# Minibinder edits against a Paenibacillus NR LBD domain-containing protein

The target is an NR LBD domain-containing protein from Paenibacillus.

Target sequence, possibly a single domain: MNHSTSIDECRDNMNKLLTIQERSPIQAKCMIKMQQLAQIHMNSAARMMHPTSAYVCILFSDRALEYMLKALYMEENNYMFPPPSFTLQDVIHLTAQDSVPDLDRVMFMHTIHFLAGCNDVSFLRLMRSSQLQKILNQVDEVLLHLSNRIASHPSESYRSIFPN

Starting minibinder: MSRRRERLERIIKLVVKLERAFFDIFMDAFHGDPPIDEDDVDRRMEEAARELVEEYREEYGDDDDDVEDLIERAIRLLKSFFLMFLGLD

Computed backbone of the complex, before any changes:
């Protein structure tokens, strides 16, 4: 029996046993932390925005996107504890607006996640600074979009890593 | 509805197959002799996409126009993403 199965059972039990009133103070703090972690990862990616550290930028982007998705999940699901990871189907459902899928953003996020898990990233030596900047601009745009959907705690909203 | 969920799951499986195929084609070109022939990579990706879509249609039958548009858009987005790494603006 693997460790992740035990964690899933604990999550399911917490969601079944706790009312919204009991969950909301716990999850409100978690939502703030998740948005802060997303911001910290992207601030770090901005400092490391160079072709020689392209994989680290992709890894930090993938983690930032996951943290933001967890915050959005809690916002839209009555403060339920999120799963440890999201499938592509979960991401499609979470990012949809008025039941309309946002395929452009979903496919971009999925491709970032795919690259973050690759064993062979030697192709990144071909990447130029302008291409890495385009990727980080798109990640930044997705994070801004998702954070704007989180109405709770607007003072802790994600802020762009690219100043106007 | 369970039919809408089954359709979504089938499309997701196709997208994952497309992503793997496109990445493998890209990496094969990257590990080959320079310079990388972008037109050849593009043609290989289009061929792989047609083969995977044909396999999908043989297994699940024809889909609505809306589903066909979603598949075509996913192919375009995935291909464009990997071709960006070849330095093509």
């Amino acid at each position: 029996m693997n460790h992740s199965t035990s964690i899933d059972e604990c999550r399911d039990n917490m969601n079944k046993l706790l009312t919204i009133q009991e969950r909301s103070p716990i999850q409100a703090k978690c939502m703030i932390k998740m948005q802060q972690l997303a911001q910290i990862h992207m601030n770090s990616a901005a400092r490391m925005m160079h072709p020689t550290s392209a994989y680290v930028c992709i890894l930090f982007s993938d983690r930032a996107l996951e943290y933001m998705l967890k915050a959005l999940y809690m916002e839209e699901n009555n403060y339920m504890f999120p799963p440890p990871s999201f499938t592509l189907q979960d991401v499609i459902h979470l990012t949809a607006q008025d039941s309309v899928p946002d395929l452009d953003r979903v496919m971009f996020m999925h491709t970032i996640h795919f690259l973050a898990g690759c064993n062979d990233v030697s192709f990144l030596r071909l990447m130029r600074s302008s291409q890495l900047q385009k990727i980080l601009n798109q990640v930044d745009e997705v994070l801004l979009h998702l954070s704007n959907r989180i109405a709770s705690h607007p003072s802790e909203s994600y802020r762009s890593i690219f100043p106007n | 509805m369970s039919r809408r969920r089954e359709r979504l799951e089938r499309i997701i499986k196709l997208v994952v197959k497309l992503e793997r195929a496109f990445f493998d084609i890209f990496m094969d070109a990257f590990h080959g002799d320079p310079p990388i022939d972008e037109d050849d990579v593009d043609r290989r990706m289009e061929e792989a996409a047609r083969e995977l879509v044909e396999e999908y249609r043989e297994e699940y039958g024809d889909d609505d126009d809306d589903v066909e548009d979603l598949i075509e858009r996913a192919i375009r987005l995935l291909k464009s993403f990997f071709l960006m790494f070849l330095g093509l603006d």

All structures and outcomes here are computed predictions, and none is confirmed by experiment.

## The patch around target F123

The first candidate is M27V+F30E, and its predicted hold on the target is looser. In binder helix 1, M27 rests against target D120 and F123, while F30 covers target S122, F123, R125 and L126. The shorter V27 only grazes D120. E30 gains a hydrogen bond to S122 and a salt bridge to R125 but leaves L126. The polar gains may not repay the lost packing. The starting design remains the parent, the best design so far on which each candidate is built.

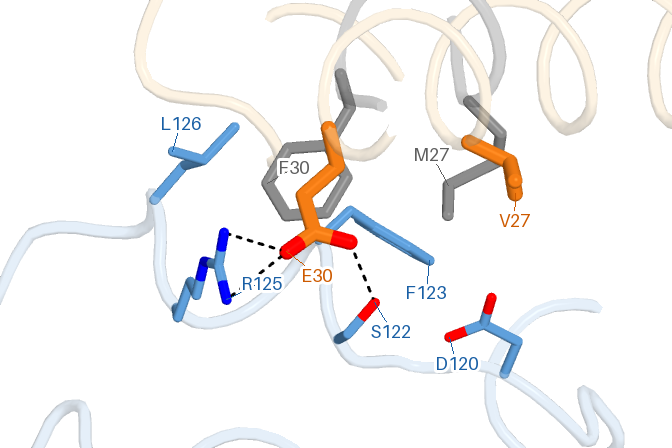
M27V+F30E beside target D120, S122, F123, R125 and L126, with old side chains gray, new ones orange and target residues blue. In every panel, a dashed line is a polar contact in that particular model; only those that persist from model to model count as bonds in the text.

With the parent as baseline, F30E+M84L keeps predicted affinity about level. Binder E30 again pairs with target R125. In helix 3, L84 trades a backbone hydrogen bond to target Q131 for packing against Q131 and K134, keeping I135. The edits could each be neutral or could offset one another, and neither is kept.

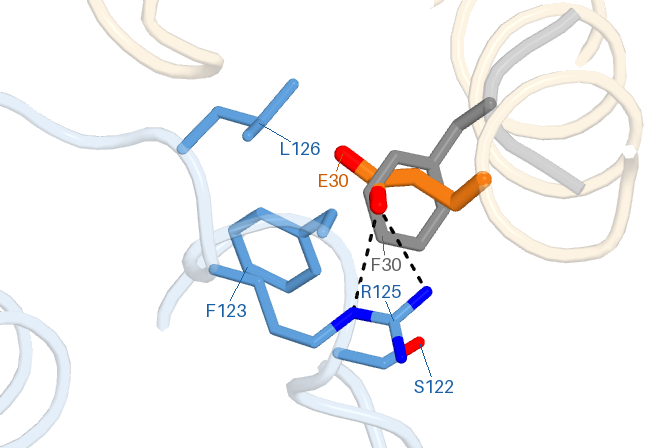
F30E beside target S122, F123, R125 and L126.

E19K+F85Y destabilizes the modelled complex and is dropped. In the parent, E19 hydrogen-bonds to target H110 and T111, and F85 sits among target L115, F123, L124, M127 and I135. The candidate cannot be placed reliably, so its contacts are unknown. A hydroxyl in that nonpolar pocket is one plausible cost, though the lysine may also contribute.

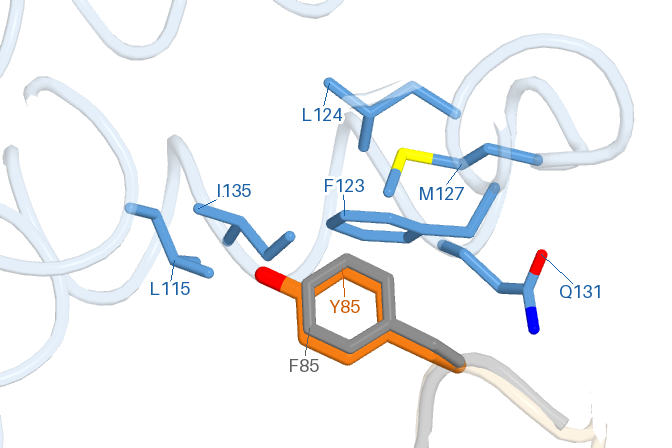
F85Y among target L115, F123, L124, M127, Q131 and I135.

## Helix 3 along target D104 and M107

R50E+L77I is expected to improve binding and becomes the parent. Binder position 50, in helix 2, makes no lasting target contact as either residue. I77 lies against target D104 and M107 just as leucine does, with its branch closer to the backbone. The contacts do not explain the gain or show which edit supplies it.

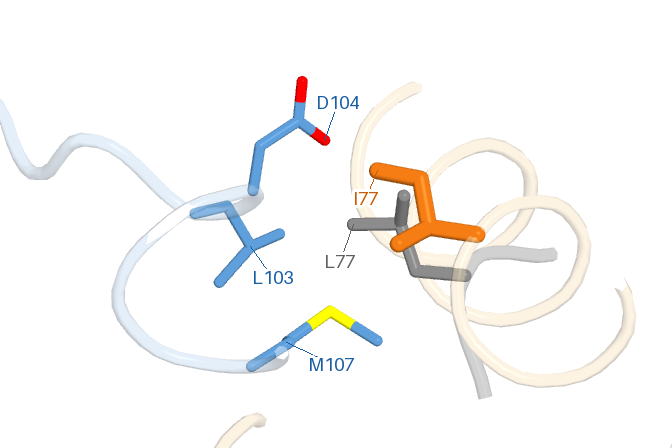
L77I beside target L103, D104 and M107.

With L70Y+F81Y+F85V, predicted binding deteriorates, and the parent stays. Binder Y70 fills out a marginal contact with target L103. Y81 keeps target F108 and hydrogen-bonds to D104 and Q138, but gives up T111. V85 retains target L115 and I135 without reaching I112. An underfilled pocket or the cost of burying a hydroxyl could outweigh the added bonds.

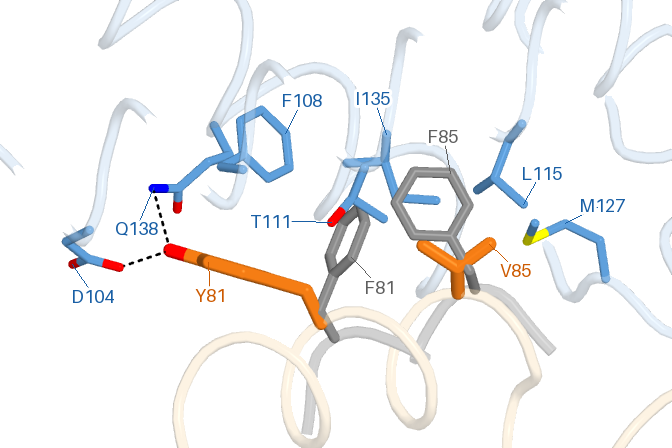
F81Y+F85V with target D104, F108, T111, L115, I135 and Q138.

The computed effect of R4Q+R73W on affinity is strongly detrimental, and the pair is discarded. Binder Q4 loses the arginine's hydrogen bond to the backbone of target S99. Where R73 only brushes target L103 and D104, W73 presses against both and M107, while binder I77 loses D104. The bulky ring may crowd its neighbor, but its effect cannot be separated from the lost bond.

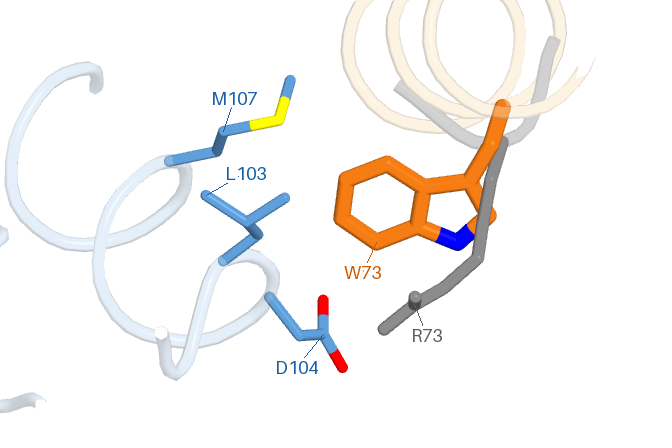
R73W beside target L103, D104 and M107.

## The surface from target H110 to L115

E19F+R20L makes the predicted hold much looser and is not kept. Binder F19 touches target H110, T111 and F114 but cannot reproduce the glutamate's hydrogen bonds. L20 hardly reaches F114, against which the longer arginine rests. This stretch seems to reward reach and hydrogen bonding more than added nonpolar surface.

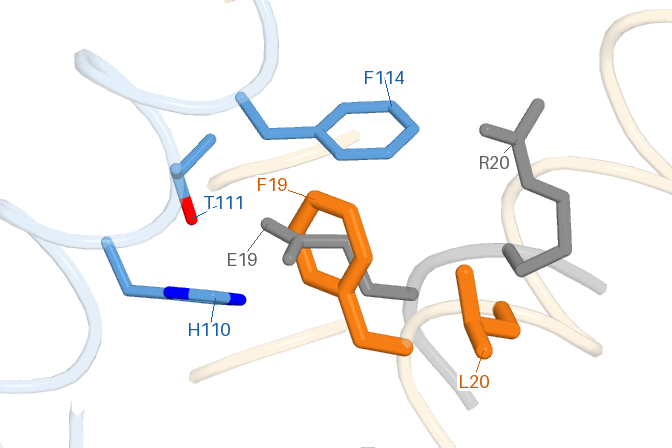
E19F+R20L facing target H110, T111 and F114.

Relative to the parent, E19Q+I77T+F85M leaves computed affinity near baseline. Binder Q19 keeps the hydrogen bond to target T111, and T77 adds one to target D104 while staying on M107. The flexible M85 shifts from target I112, L115 and I135 to F123 and M127, with a backbone hydrogen bond to Q131. A negative charge at binder position 19 appears dispensable in this combination. The parent is unchanged.

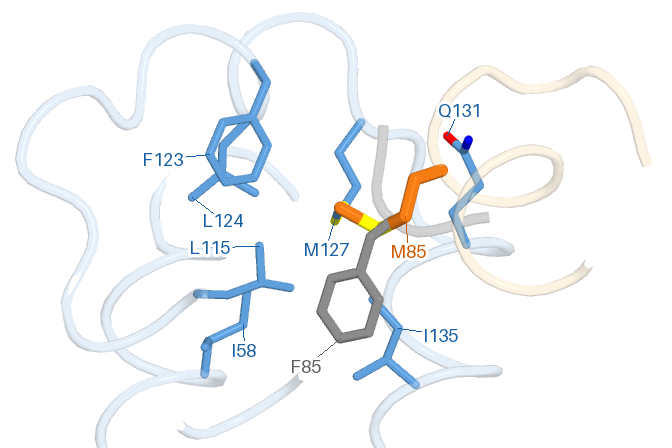
F85M among target I58, L115, F123, M127, Q131 and I135.

F23I+R73Q+G87S is predicted to destabilize the complex and is set aside. Binder F23 spans target F114, L115, C118 and F123, whereas I23 reaches only F114 and F123. Binder R20 also loses target F114, and binder F85 loses L115. Q73 hydrogen-bonds to target D104, and the loop residue S87 makes a backbone hydrogen bond to target Q131, but these apparently do not offset the thinner packing.

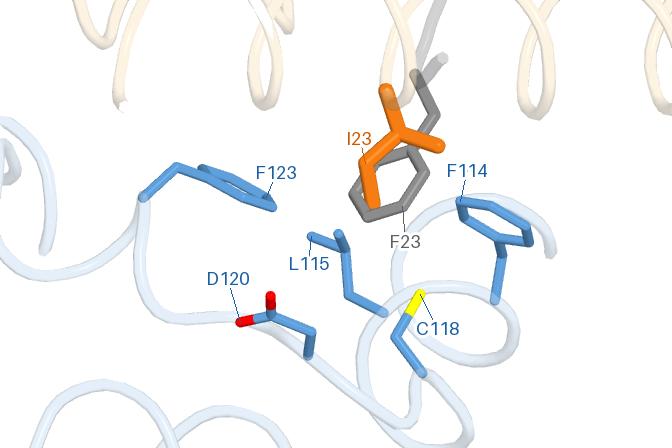
F23I beside target F114, L115, C118, D120 and F123.

E19H+R20A is expected to weaken binding greatly and is rejected. The edits replace the binder glutamate that bonds to target H110 and T111 and remove the arginine's reach to F114. No dependable bound arrangement emerges, so the loss of those contacts is only a possible explanation.

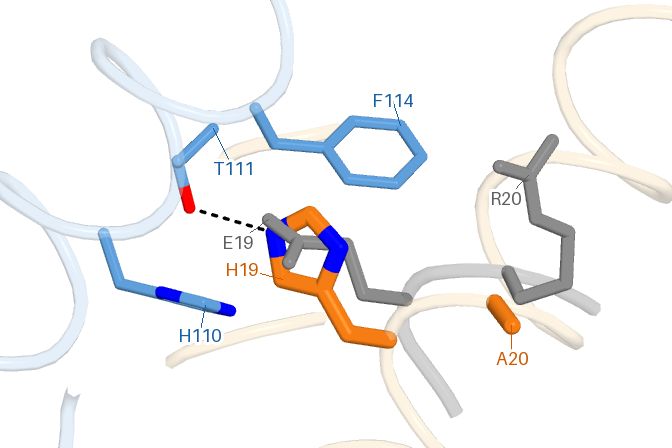
E19H+R20A with target H110, T111 and F114.

With E19R+F23W+A49L, predicted binding improves greatly, and this candidate becomes the parent. Binder R19 hydrogen-bonds to target H110 and lies along H110 and F114, giving up the bond to T111. W23 covers target F114, L115 and F123, though no longer C118. Position 49 in helix 2 makes no consistent target contact before or after.

Earlier in binder helix 1, R5 gains target S99 and P101 and K13 gains target L88, while F26, M27 and F30 at the far end lose contacts. The broad indole and the arginine's long stem plausibly suit this aromatic surface, but no single edit can take the credit.

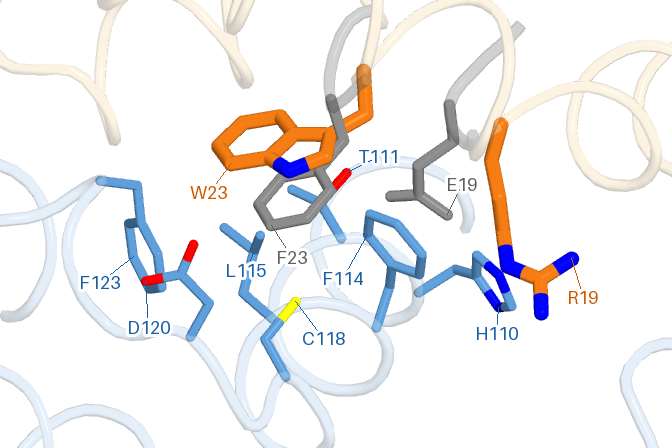
E19R+F23W facing target H110, T111, F114, L115 and F123.

## The ends of helix 1 and the patch at target F108

I12R+L86F has a strongly detrimental effect on predicted affinity and is dropped. The parent's I12 nestles among target L88, I92 and L103, and its L86 touches target F123. The candidate's placement is too uncertain to read contacts from. Burying a charge among aliphatic side chains is a likely penalty, although the larger F86 could matter too.

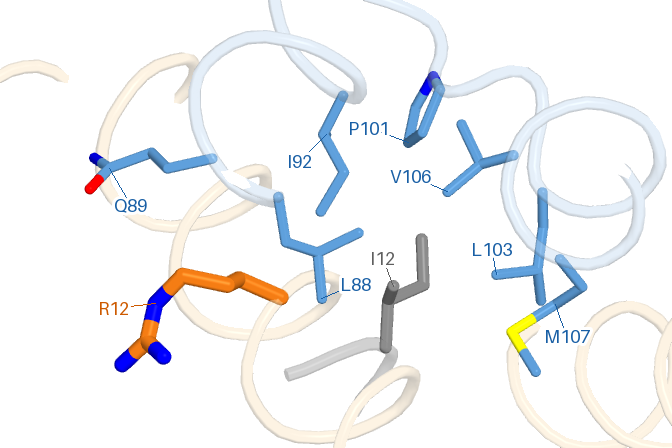
I12R among target L88, Q89, I92, P101 and L103.

D66E+F81I tightens the modelled hold and is carried forward as the parent. Binder position 66 has no persistent target contact as either acid. I81 meets target M107, F108 and T111, as the phenylalanine does. Nearby, binder M84 gains target F108 and K134, while binder F82 loses F114 and F85 loses F108. The compact isoleucine may let helix 3 settle differently, but the contacts give no clear cause.

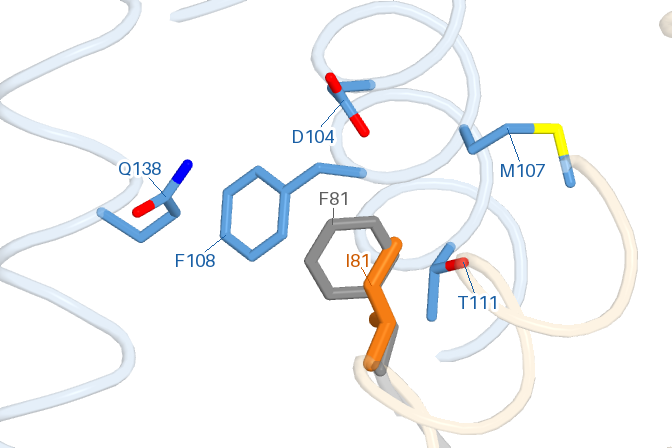
F81I beside target D104, M107, F108, T111 and Q138.

Against this parent, L8E+F30E lowers predicted affinity and is not kept. Binder E8 exchanges the leucine's packing against target P101 for a hydrogen bond to H93. E30 touches target V121 and hydrogen-bonds to S122, where the parent's F30 has no steady partner. The binder shifts, and its R5 loses target S99 and P101, suggesting that the new bonds come at the expense of the fit near its N-terminus.

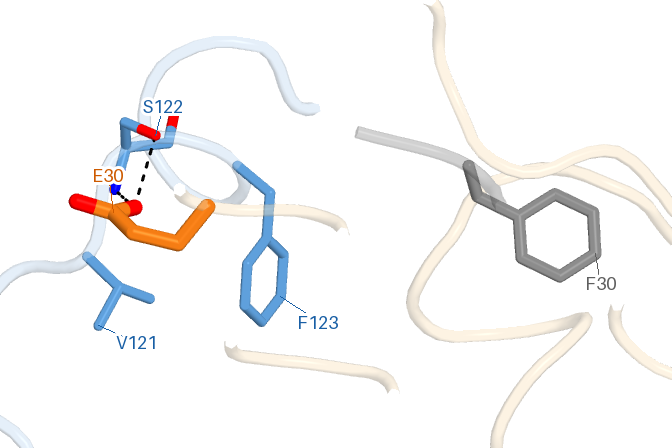
F30E near target V121, S122 and F123, with the parent overlaid on the new pose.

F26M+F30E destabilizes the computed complex, so the parent stands. Neither binder phenylalanine consistently touches the target in the parent. M26 now reaches target F123, and E30 reaches S122, F123 and L126. However, binder E9 loses target I92 and H93, and binder H31 loses L126. Engaging one end of helix 1 may loosen the other.

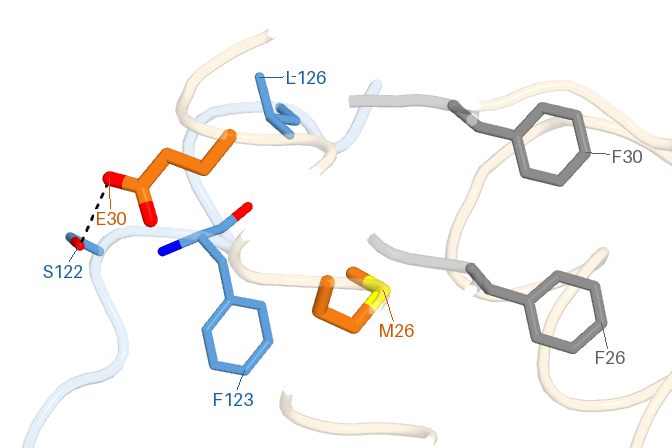
F26M+F30E near target S122, F123 and L126, with the parent overlaid on the new pose.

## The whole interface

The best design carries E19R+F23W+A49L+R50E+D66E+L77I+F81I. It is predicted to bind far better than the start, and its interface is modelled with confidence.

Final sequence: MSRRRERLERIIKLVVKLRRAFWDIFMDAFHGDPPIDEDDVDRRMEEALEELVEEYREEYGDDDDEVEDLIERAIRILKSIFLMFLGLD

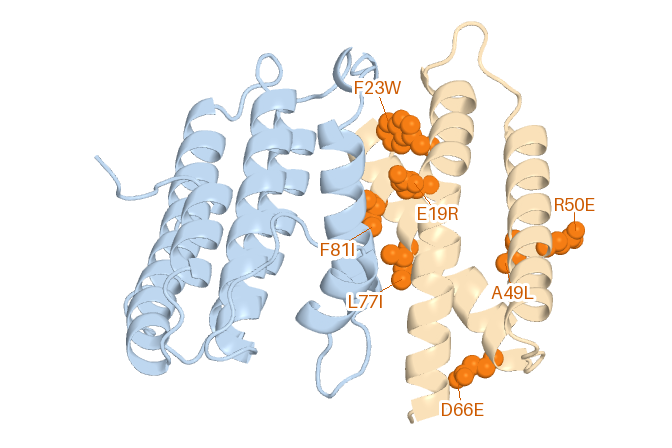
The final complex, with the target pale blue, the binder pale orange and side chains that differ from the start as orange spheres.

The predictions favor a mostly nonpolar face on binder helices 1 and 3. On helix 1, that means an aliphatic residue at 12 against target L88, I92 and L103, and a large aromatic at 23 against target F114, L115 and F123. Long polar side chains suit binder positions 19 and 20, beside target H110 and F114, and both are arginine in the best design.

On helix 3, the favored combination has isoleucines at 77 and 81 over target M107, with phenylalanine at 85 in the pocket lined by target I58, I112, L115 and I135. Polar contacts sit at the edges, where binder E9 bonds to target Q89 and H93 and binder D89 pairs with target K134.

The predictions disfavor candidates with a charge at binder position 8 or 12, a smaller residue at 23, tryptophan at 73, tyrosine or valine at 85, or a ring at 19 alongside a shortened 20. Glutamate at 30 never accompanies a gain. Since every edit comes with others, these preferences are inferences, but new hydrogen bonds repeatedly fail to improve predicted binding when existing packing is lost.